# Redesigning a nanobody against ketosteroid isomerase

The target is bacterial ketosteroid isomerase: MQAEHQLLTELYAAFNARDIDRCLVGMRPDVIWANGMEGGNVHGHEGVRNYWTRQWKLVNPRVDPQSFQTDGNRVTVDVHQVVRTLDGTLIVDQMVKHAFTFEGALVKIFEIA

The starting binder is a nanobody, numbered sequentially like the target: EVQLVESGGGLVQPGGSLRLSCAASGYTFSNTAMGWYRQAPGKGREFVAAITTGGDTGYADSVKGRFTISRDNSKNTVYLQMNSLRAEDTAVYYCAALQFDRGFTIYWGQGTQVTVSS

Here is the predicted structure of the unmutated complex.
Amino acid sequence: MQAEHQLLTELYAAFNARDIDRCLVGMRPDVIWANGMEGGNVHGHEGVRNYWTRQWKLVNPRVDPQSFQTDGNRVTVDVHQVVRTLDGTLIVDQMVKHAFTFEGALVKIFEIA
Amino acid sequence: EVQLVESGGGLVQPGGSLRLSCAASGYTFSNTAMGWYRQAPGKGREFVAAITTGGDTGYADSVKGRFTISRDNSKNTVYLQMNSLRAEDTAVYYCAALQFDRGFTIYWGQGTQVTVSS
Repeated sequence: MQAEHQLLTELYAAFNARDIDRCLVGMRPDVIWANGMEGGNVHGHEGVRNYWTRQWKLVNPRVDPQSFQTDGNRVTVDVHQVVRTLDGTLIVDQMVKHAFTFEGALVKIFEIA
Repeated sequence: EVQLVESGGGLVQPGGSLRLSCAASGYTFSNTAMGWYRQAPGKGREFVAAITTGGDTGYADSVKGRFTISRDNSKNTVYLQMNSLRAEDTAVYYCAALQFDRGFTIYWGQGTQVTVSS
């Protein structure tokens, strides 16, 4: 069991629980986080918080990691992504690939592969 | 390049009707869920209605029974029929393509103004 896989499992669980503070514990203060919804990246804990707060006013996503693959300081995750509108209508049910680059024990970069 | 162009907005009296259209290009329309969102002055953008690729629909509680979303895949167009309009429906209405091919990307149109006023 790798510490990075456990951290990411907890990060996804926190995201699904809308617990931003718990998500941010796993990230460096200077994290670079891909903004899949709007393009580009957001930066730092406040950048991520603001992005997710905007996102959750528009759609209701759930992300469930299915498998992890580690290569050096990079972990790739196959993720089951379900997105609903705020009224509960299912609009997306798909597999996506996320990539996390670690610096020390914490996430430095998140990318959508 | 994804492009969404809304039309059909305007000034209407309370109780009136408008039909919004959104012409889409630059992607495979039939494989994409579509939505309408709106933004009133000084407020954030809010969900109005969505339609799936299979034709299932969903609505915000504030518009249920008054608004109907539909799509015509042969014309790459999504519609919003708005009946029994109220002053609180006044907003810029945005068409949205709810694409999630690299995560979950929302593509927006430029918006069309709907004003409900006596």

All structures and binding outcomes here are computed predictions, and none has been measured.

## Step 1: A33L and G103W

Problem: Each step alters the best binder so far, called the template. Choose one label for the swaps A33L and G103W: beneficial, detrimental, or neutral.

Solution: Highly detrimental, by prediction. In the template, A33 in the CDR1 loop rests against target I91, and G103 in CDR3 makes a backbone hydrogen bond to target Q94. With both enlarged, the binder cannot be placed reliably. Crowding at either site is plausible, and the starting design remains the template.

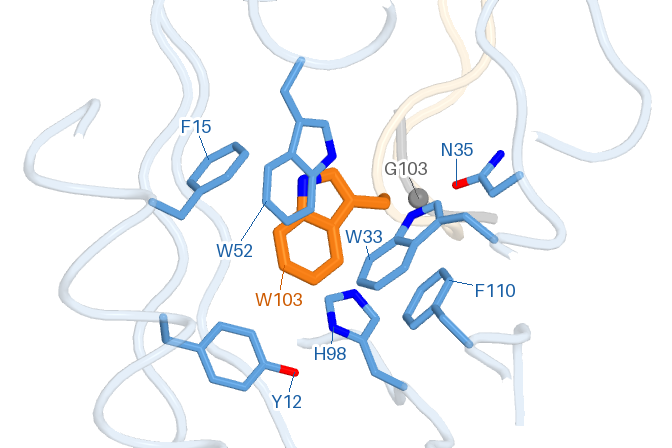
G103W near target Y12, W33 and W52, with the old side chain gray, the new one orange and target residues blue. The close-ups each come from a single predicted structure, whose polar contacts are dashed; the discussion ignores those that don't recur across predictions.

## Step 2: R102N and G103D

Problem: Could R102N with G103D, both in CDR3, weaken the interaction with the target?

Solution: Unlikely; predicted binding stays similar. Binder R102 grazes target I112, and N102 makes similarly faint contacts. D103 hydrogen-bonds to target Q81 and leans on I112, but binder positions 100 and 103 lose their backbone bonds to target Q94. Gains and losses may cancel, and the template stays.

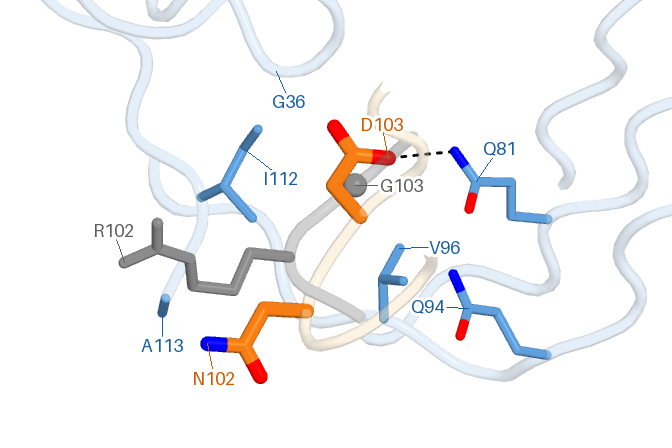
G103D and R102N with target Q81, Q94, V96, I112 and A113.

## Step 3: F104H

Problem: Up, down, or flat: binding after F104H in CDR3?

Solution: Down, in the prediction. Binder F104 lies against target M37 and V83 and shares a backbone hydrogen bond with M37. Histidine only brushes target G36 and Q81, and binder G103 loses its bond to target Q94. Despite new contacts elsewhere, the smaller, more polar ring seems ill suited to this hydrophobic patch. The swap is dropped.

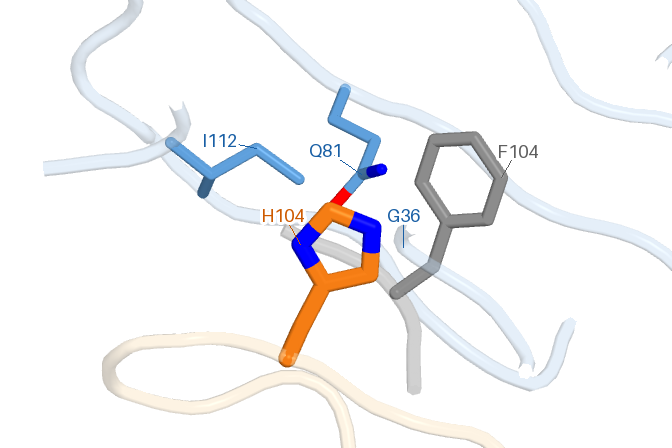
F104H near target G36, Q81 and I112, with the old binder overlaid on the new pose.

## Step 4: T57Q and I106Y

Problem: Rate T57Q with I106Y: helps, hurts, or neutral?

Solution: Hurts predicted binding badly. Binder T57 in CDR2 hardly reaches target T89, whereas I106 in CDR3 sits against target M37 and L58 and bonds to the M37 backbone. The variant has no dependable docking position. A bulky tyrosine could disturb that fit, but neither swap is tested alone, and neither is kept.

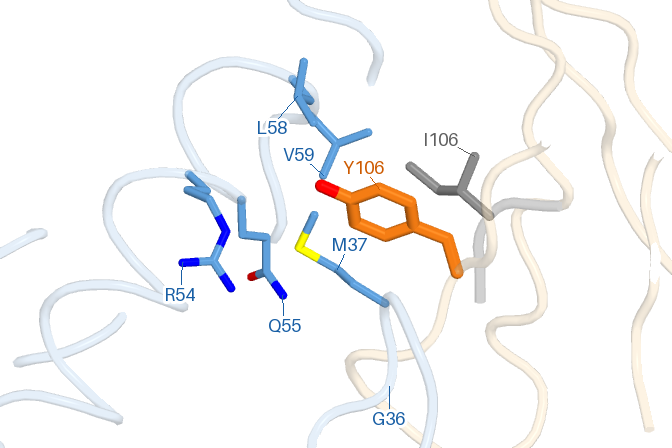
I106Y with target M37, R54, Q55, L58 and V59.

## Step 5: F104K

Problem: Would the F104K variant bind more weakly than the template, or more strongly?

Solution: More weakly, the model predicts. Lysine gives up the phenylalanine's contacts with target M37 and V83 and merely skims G36 and G39. Binder T105 gains a backbone bond with target G36, but G103 loses its bond to target Q94. A charged chain is probably a poor substitute on a nonpolar surface, and F104 stays.

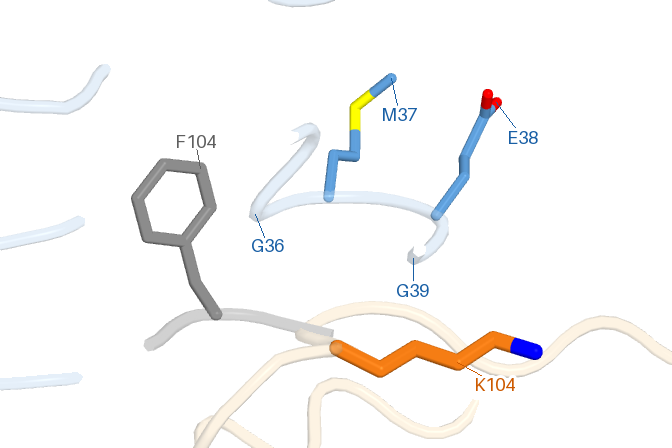
F104K near target G36, M37, E38 and G39, with the old binder overlaid on the new pose.

## Step 6: D56S and G103D

Problem: Choose one label for D56S with G103D: beneficial, detrimental, or neutral.

Solution: Neutral, as computed. Binder position 56 in CDR2 has no lasting target contact before or after. D103 again reaches target Q81 and I112, at the cost of both backbone bonds to target Q94 and, this time, the bond from binder F104 to target M37. The exchange appears even, and the template is unchanged.

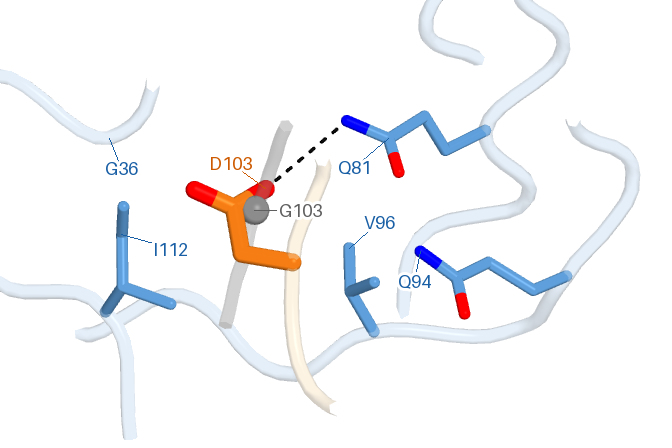
G103D with target G36, Q81, Q94, V96 and I112.

## Step 7: N31E and D101N

Problem: Could N31E with D101N weaken the interaction?

Solution: Unlikely; the pair is predicted to strengthen it. Neither binder position touches the target consistently in either design, so the contacts do not explain the gain. Together the swaps move a negative charge from CDR3 to CDR1, which might alter loop shape or longer-range electrostatics. Neither can be credited alone, and both enter the template.

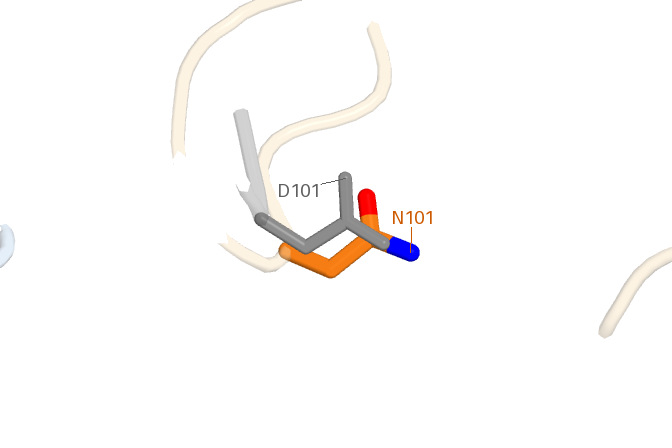
D101N, with no target residue near enough to be drawn.

## Step 8: G103D and F104Y

Problem: Up, down, or flat: binding after G103D with F104Y?

Solution: Far down, by prediction. In the current template, F104 nestles among target V59, V83, I91 and V92. Tyrosine keeps the backbone bond with target M37 but leaves that cluster for G36. Binder position 103 loses its bond to target Q94, and I106 parts from target L58. Burying a hydroxyl may be costly here, though the aspartate could share the blame. Both swaps are discarded.

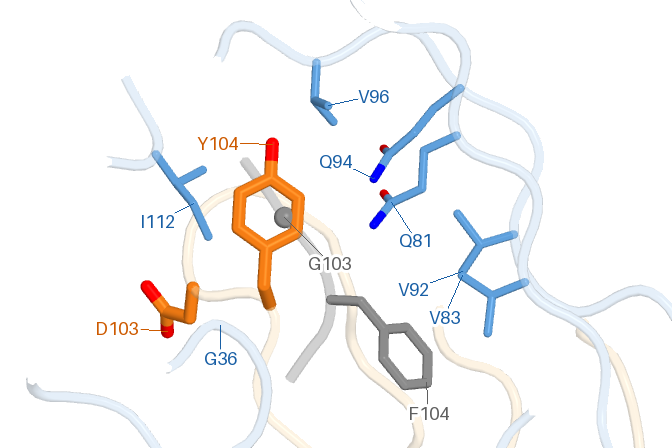
F104Y and G103D with target G36, Q81, V83, V92 and Q94.

## Step 9: L98F

Problem: Rate L98F in CDR3: helps, hurts, or neutral?

Solution: Helps, according to the prediction. Leucine contacts only target I91, while phenylalanine reaches both I91 and T85. The broader ring probably fills spare room while keeping the contact nonpolar. F98 joins the template.

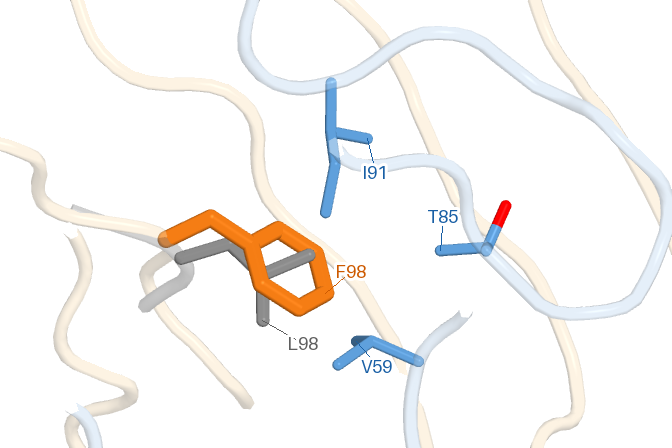
L98F with target V59, T85 and I91.

## Step 10: G58R

Problem: Would G58R in CDR2 make binding weaker or stronger than the template's?

Solution: Much weaker, as modelled. Binder G58 lightly touches target D87 and T89. Arginine settles against T89, but binder Y59 loses its backbone bond to target D87, and binder A50 and F98 both leave target T85. The long side chain seems to pry this region apart, despite added contacts at binder T105. The template keeps glycine.

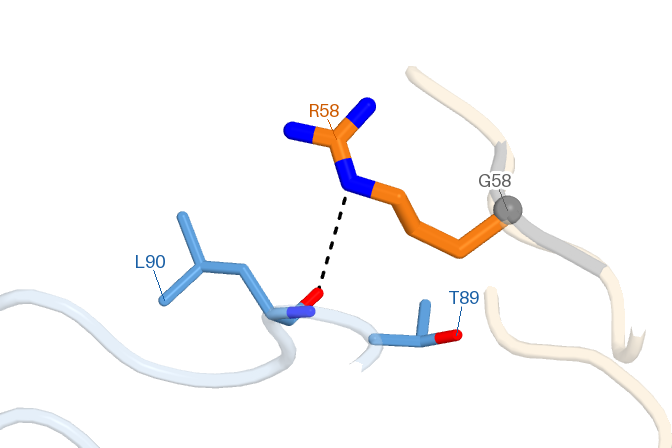
G58R near target T89 and L90, with the old binder overlaid on the new pose.

## Step 11: G58I

Problem: Choose one label for G58I: beneficial, detrimental, or neutral.

Solution: Strongly detrimental in the prediction. Where glycine sits just beside target D87 and T89, isoleucine leaves no trustworthy bound arrangement. Because isoleucine is uncharged, bulk or reduced backbone freedom is a likelier common cause than charge for this result and arginine's. The swap is not kept.

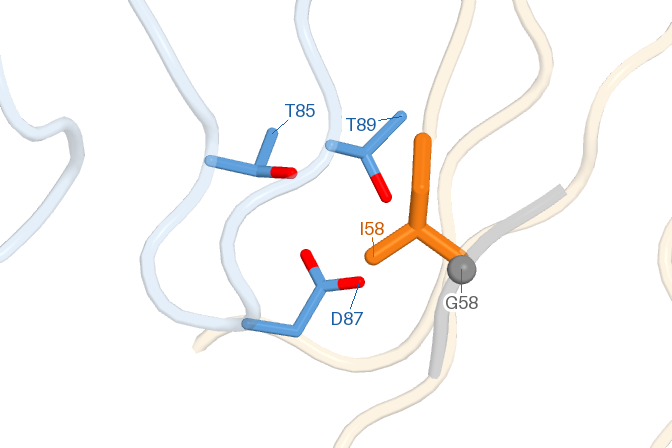
G58I near target T85, D87 and T89, with the variant overlaid on the earlier design's pose.

## Step 12: G58Y

Problem: Could G58Y weaken the interaction?

Solution: Yes, it is expected to weaken it greatly. Tyrosine offers a ring and a hydrogen-bonding group near target D87 and T89, yet the model finds no convincing complex. The glycine's faint contacts apparently do not signal usable space. The template stands.

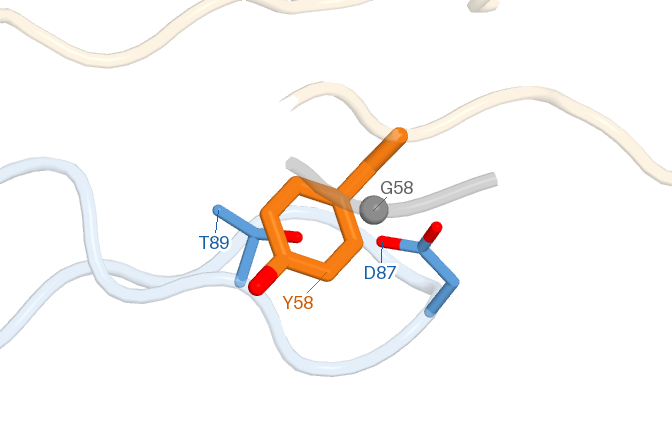
G58Y with target D87 and T89.

## Step 13: F98L and R102N

Problem: Up, down, or flat: binding after F98L with R102N?

Solution: Down, as computed. Leucine retains target I91 but loses T85. Binder position 102 shifts its hydrogen bond from the backbone of target I112 to that of A113, and binder F47 picks up target L86. F98L is the likelier cause, since it undoes the gain isolated in step 9. Neither swap carries forward.

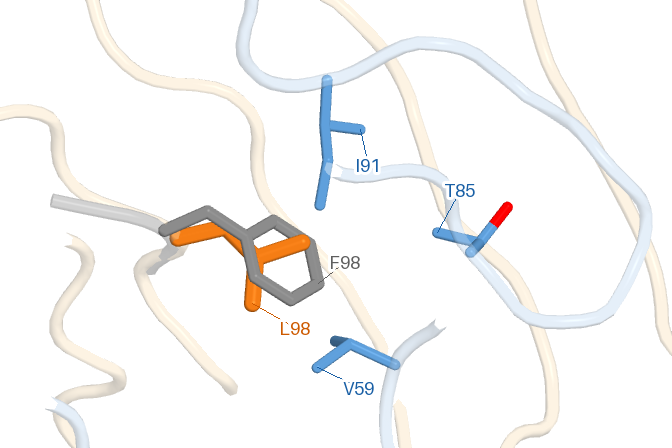
F98L with target V59, T85 and I91.

## Step 14: G103D

Problem: Rate G103D on its own: helps, hurts, or neutral?

Solution: Hurts predicted binding. Aspartate trades the glycine's backbone bond to target Q94 for contact with I112, and binder F100 shifts from target Q94 to I91. The hydrogen bond to target Q81 seen in steps 2 and 6 is absent, which may explain why the trade no longer breaks even, although those steps also differ in template and partner swaps. G103 stays.

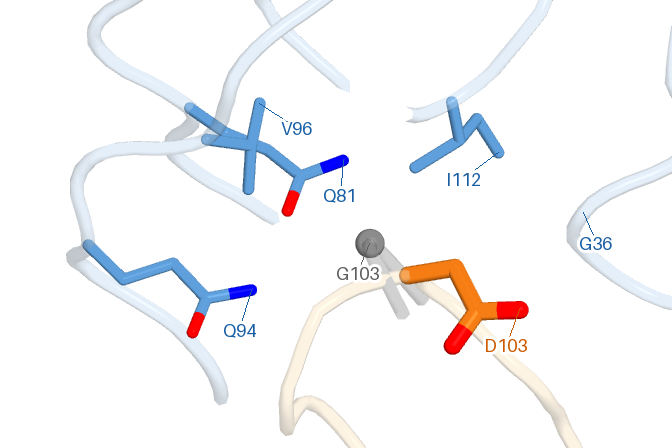
G103D beside target G36, Q81, Q94, V96 and I112.

## Step 15: A33F and F104E

Problem: Would the variant with A33F and F104E bind more weakly than the template, or more strongly?

Solution: Far more weakly, by prediction. A large ring replaces the alanine next to target I91, and a carboxylate replaces the ring among target V59, V83, I91 and V92. No reliable binding geometry emerges. Crowding, the cost of burying a charge, or both could be responsible, and the pair is dropped.

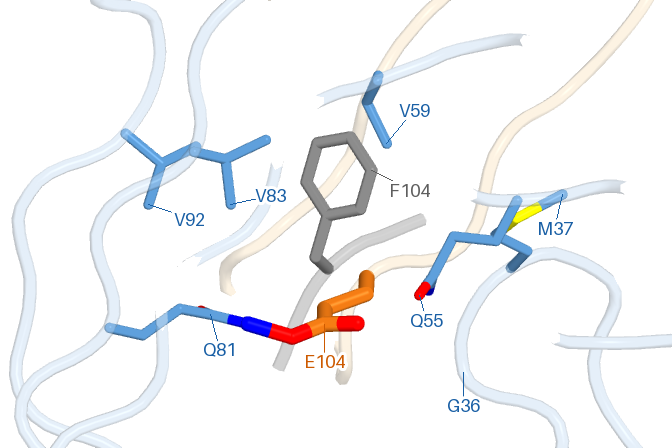
F104E with target M37, V59, V83 and V92.

## Step 16: G58Q

Problem: Choose one label for G58Q: beneficial, detrimental, or neutral.

Solution: Severely detrimental, as modelled. Even flexible, neutral glutamine beside target D87 and T89 leaves the binder's placement uncertain. Charged, branched, aromatic and polar replacements all fare poorly, suggesting that this site depends on glycine's small size or unusual backbone angles. The template is unchanged.

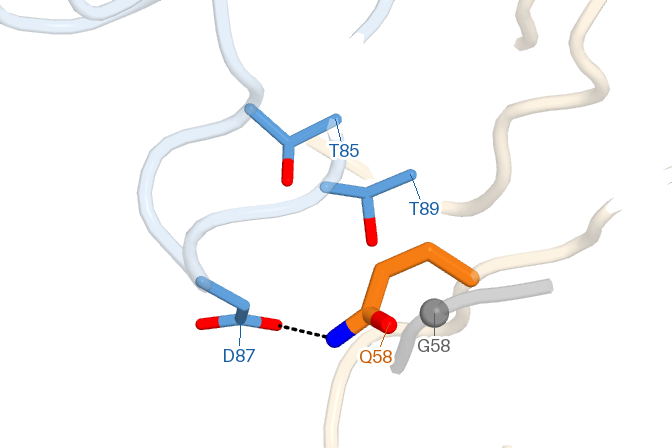
G58Q with target T85, D87 and T89.

## Step 17: A50K

Problem: Could A50K in CDR2 weaken the interaction?

Solution: Yes, the predicted weakening is large. The alanine's methyl group sits against target T85. Lysine could in principle pair with target D87, but the variant yields no credible docked structure. There is probably too little room for a long, charged chain, and A50 is retained.

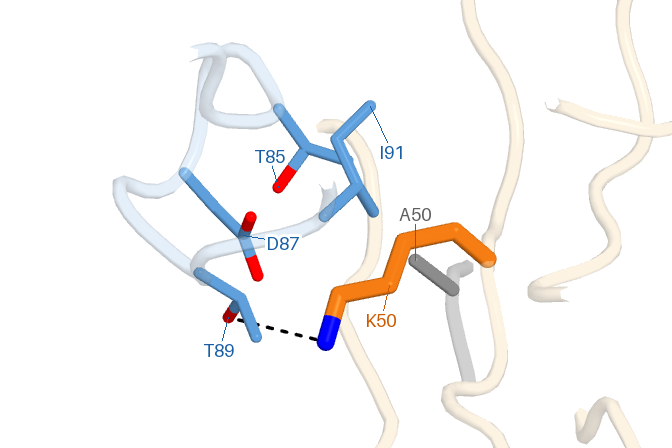
A50K with target T85, D87, T89 and I91.

## Step 18: A33V and F104S

Problem: Up, down, or flat: binding after A33V with F104S?

Solution: Sharply down, in the prediction. Valine still meets target I91, but serine loses the whole hydrophobic cluster, and its backbone bonds to target G36 instead of M37. Binder A50 and F98 separate from target T85, and F100 from target Q94. Losing the ring is a plausible cause, though valine may also displace its neighbours. Neither swap is kept.

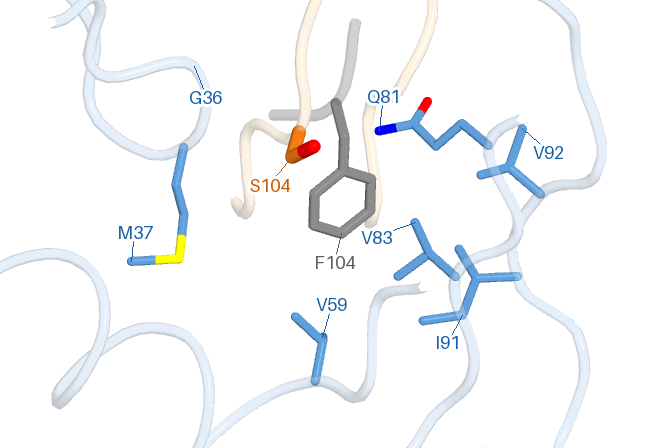
F104S with target G36, M37, V59, V83, I91 and V92.

## Step 19: F100A

Problem: Rate F100A in CDR3: helps, hurts, or neutral?

Solution: Helps, the model predicts. Phenylalanine lies against target V92 and Q94. Alanine keeps the V92 contact and makes a backbone hydrogen bond to Q94, while binder W108 loses contact with target L58. Trimming the ring may let the loop backbone settle into a better bonding position. A100 enters the template.

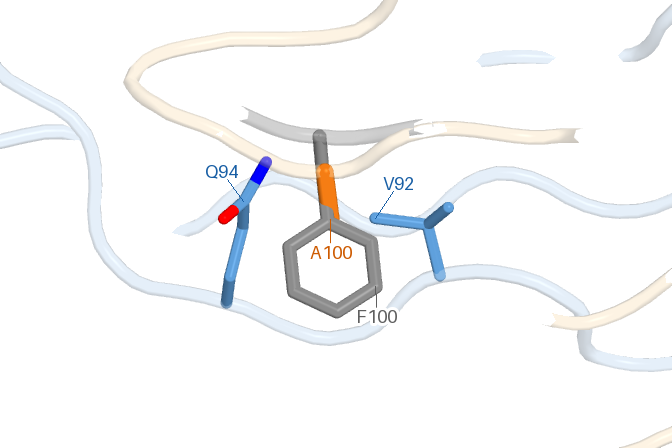
F100A with target V92 and Q94.

## The resulting design

The best design carries N31E, L98F, F100A and D101N, and is predicted to bind far better than the start, with a confidently modelled interface.

Its sequence is: EVQLVESGGGLVQPGGSLRLSCAASGYTFSETAMGWYRQAPGKGREFVAAITTGGDTGYADSVKGRFTISRDNSKNTVYLQMNSLRAEDTAVYYCAAFQANRGFTIYWGQGTQVTVSS

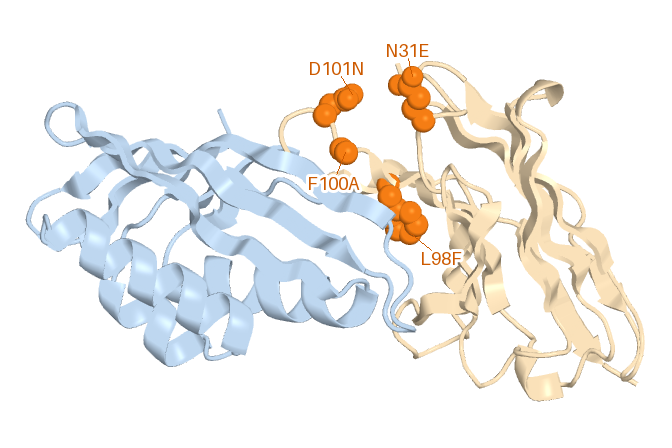
The whole final complex, with the target pale blue, the binder pale orange and side chains that differ from the start as orange spheres.

## What this target wants from a binder

The predictions favor a CDR3 that combines hydrophobic packing with backbone hydrogen bonds. Binder F104 covers target M37, V59, V83, I91 and V92, and phenylalanine outperforms leucine at binder position 98, where it spans target T85 and I91. Small residues are preferred at binder positions 100 and 103, with alanine and glycine both making backbone bonds to target Q94. Binder T105 and I106 bond to the backbone of target G36 and M37, respectively.

Along target T85 to I91, the predictions favor keeping binder A50 and G58 small, with binder Y59 making a backbone bond to target D87. Alanine also looks safest at binder position 33, although its replacements all come paired with other swaps. The framework contributes aromatic contacts that no step varies: Y37 on target L58, and F47 on target T85 and D87. Binder E31 and N101 are favored as a pair, for reasons the contacts do not reveal.

The predictions argue against polar or charged replacements for binder F104, substituting G58, lysine at 50, and aspartate at 103, which at best breaks even. Side-chain size is best judged site by site, since adding a ring at binder position 98 and removing one at 100 both improve predicted binding.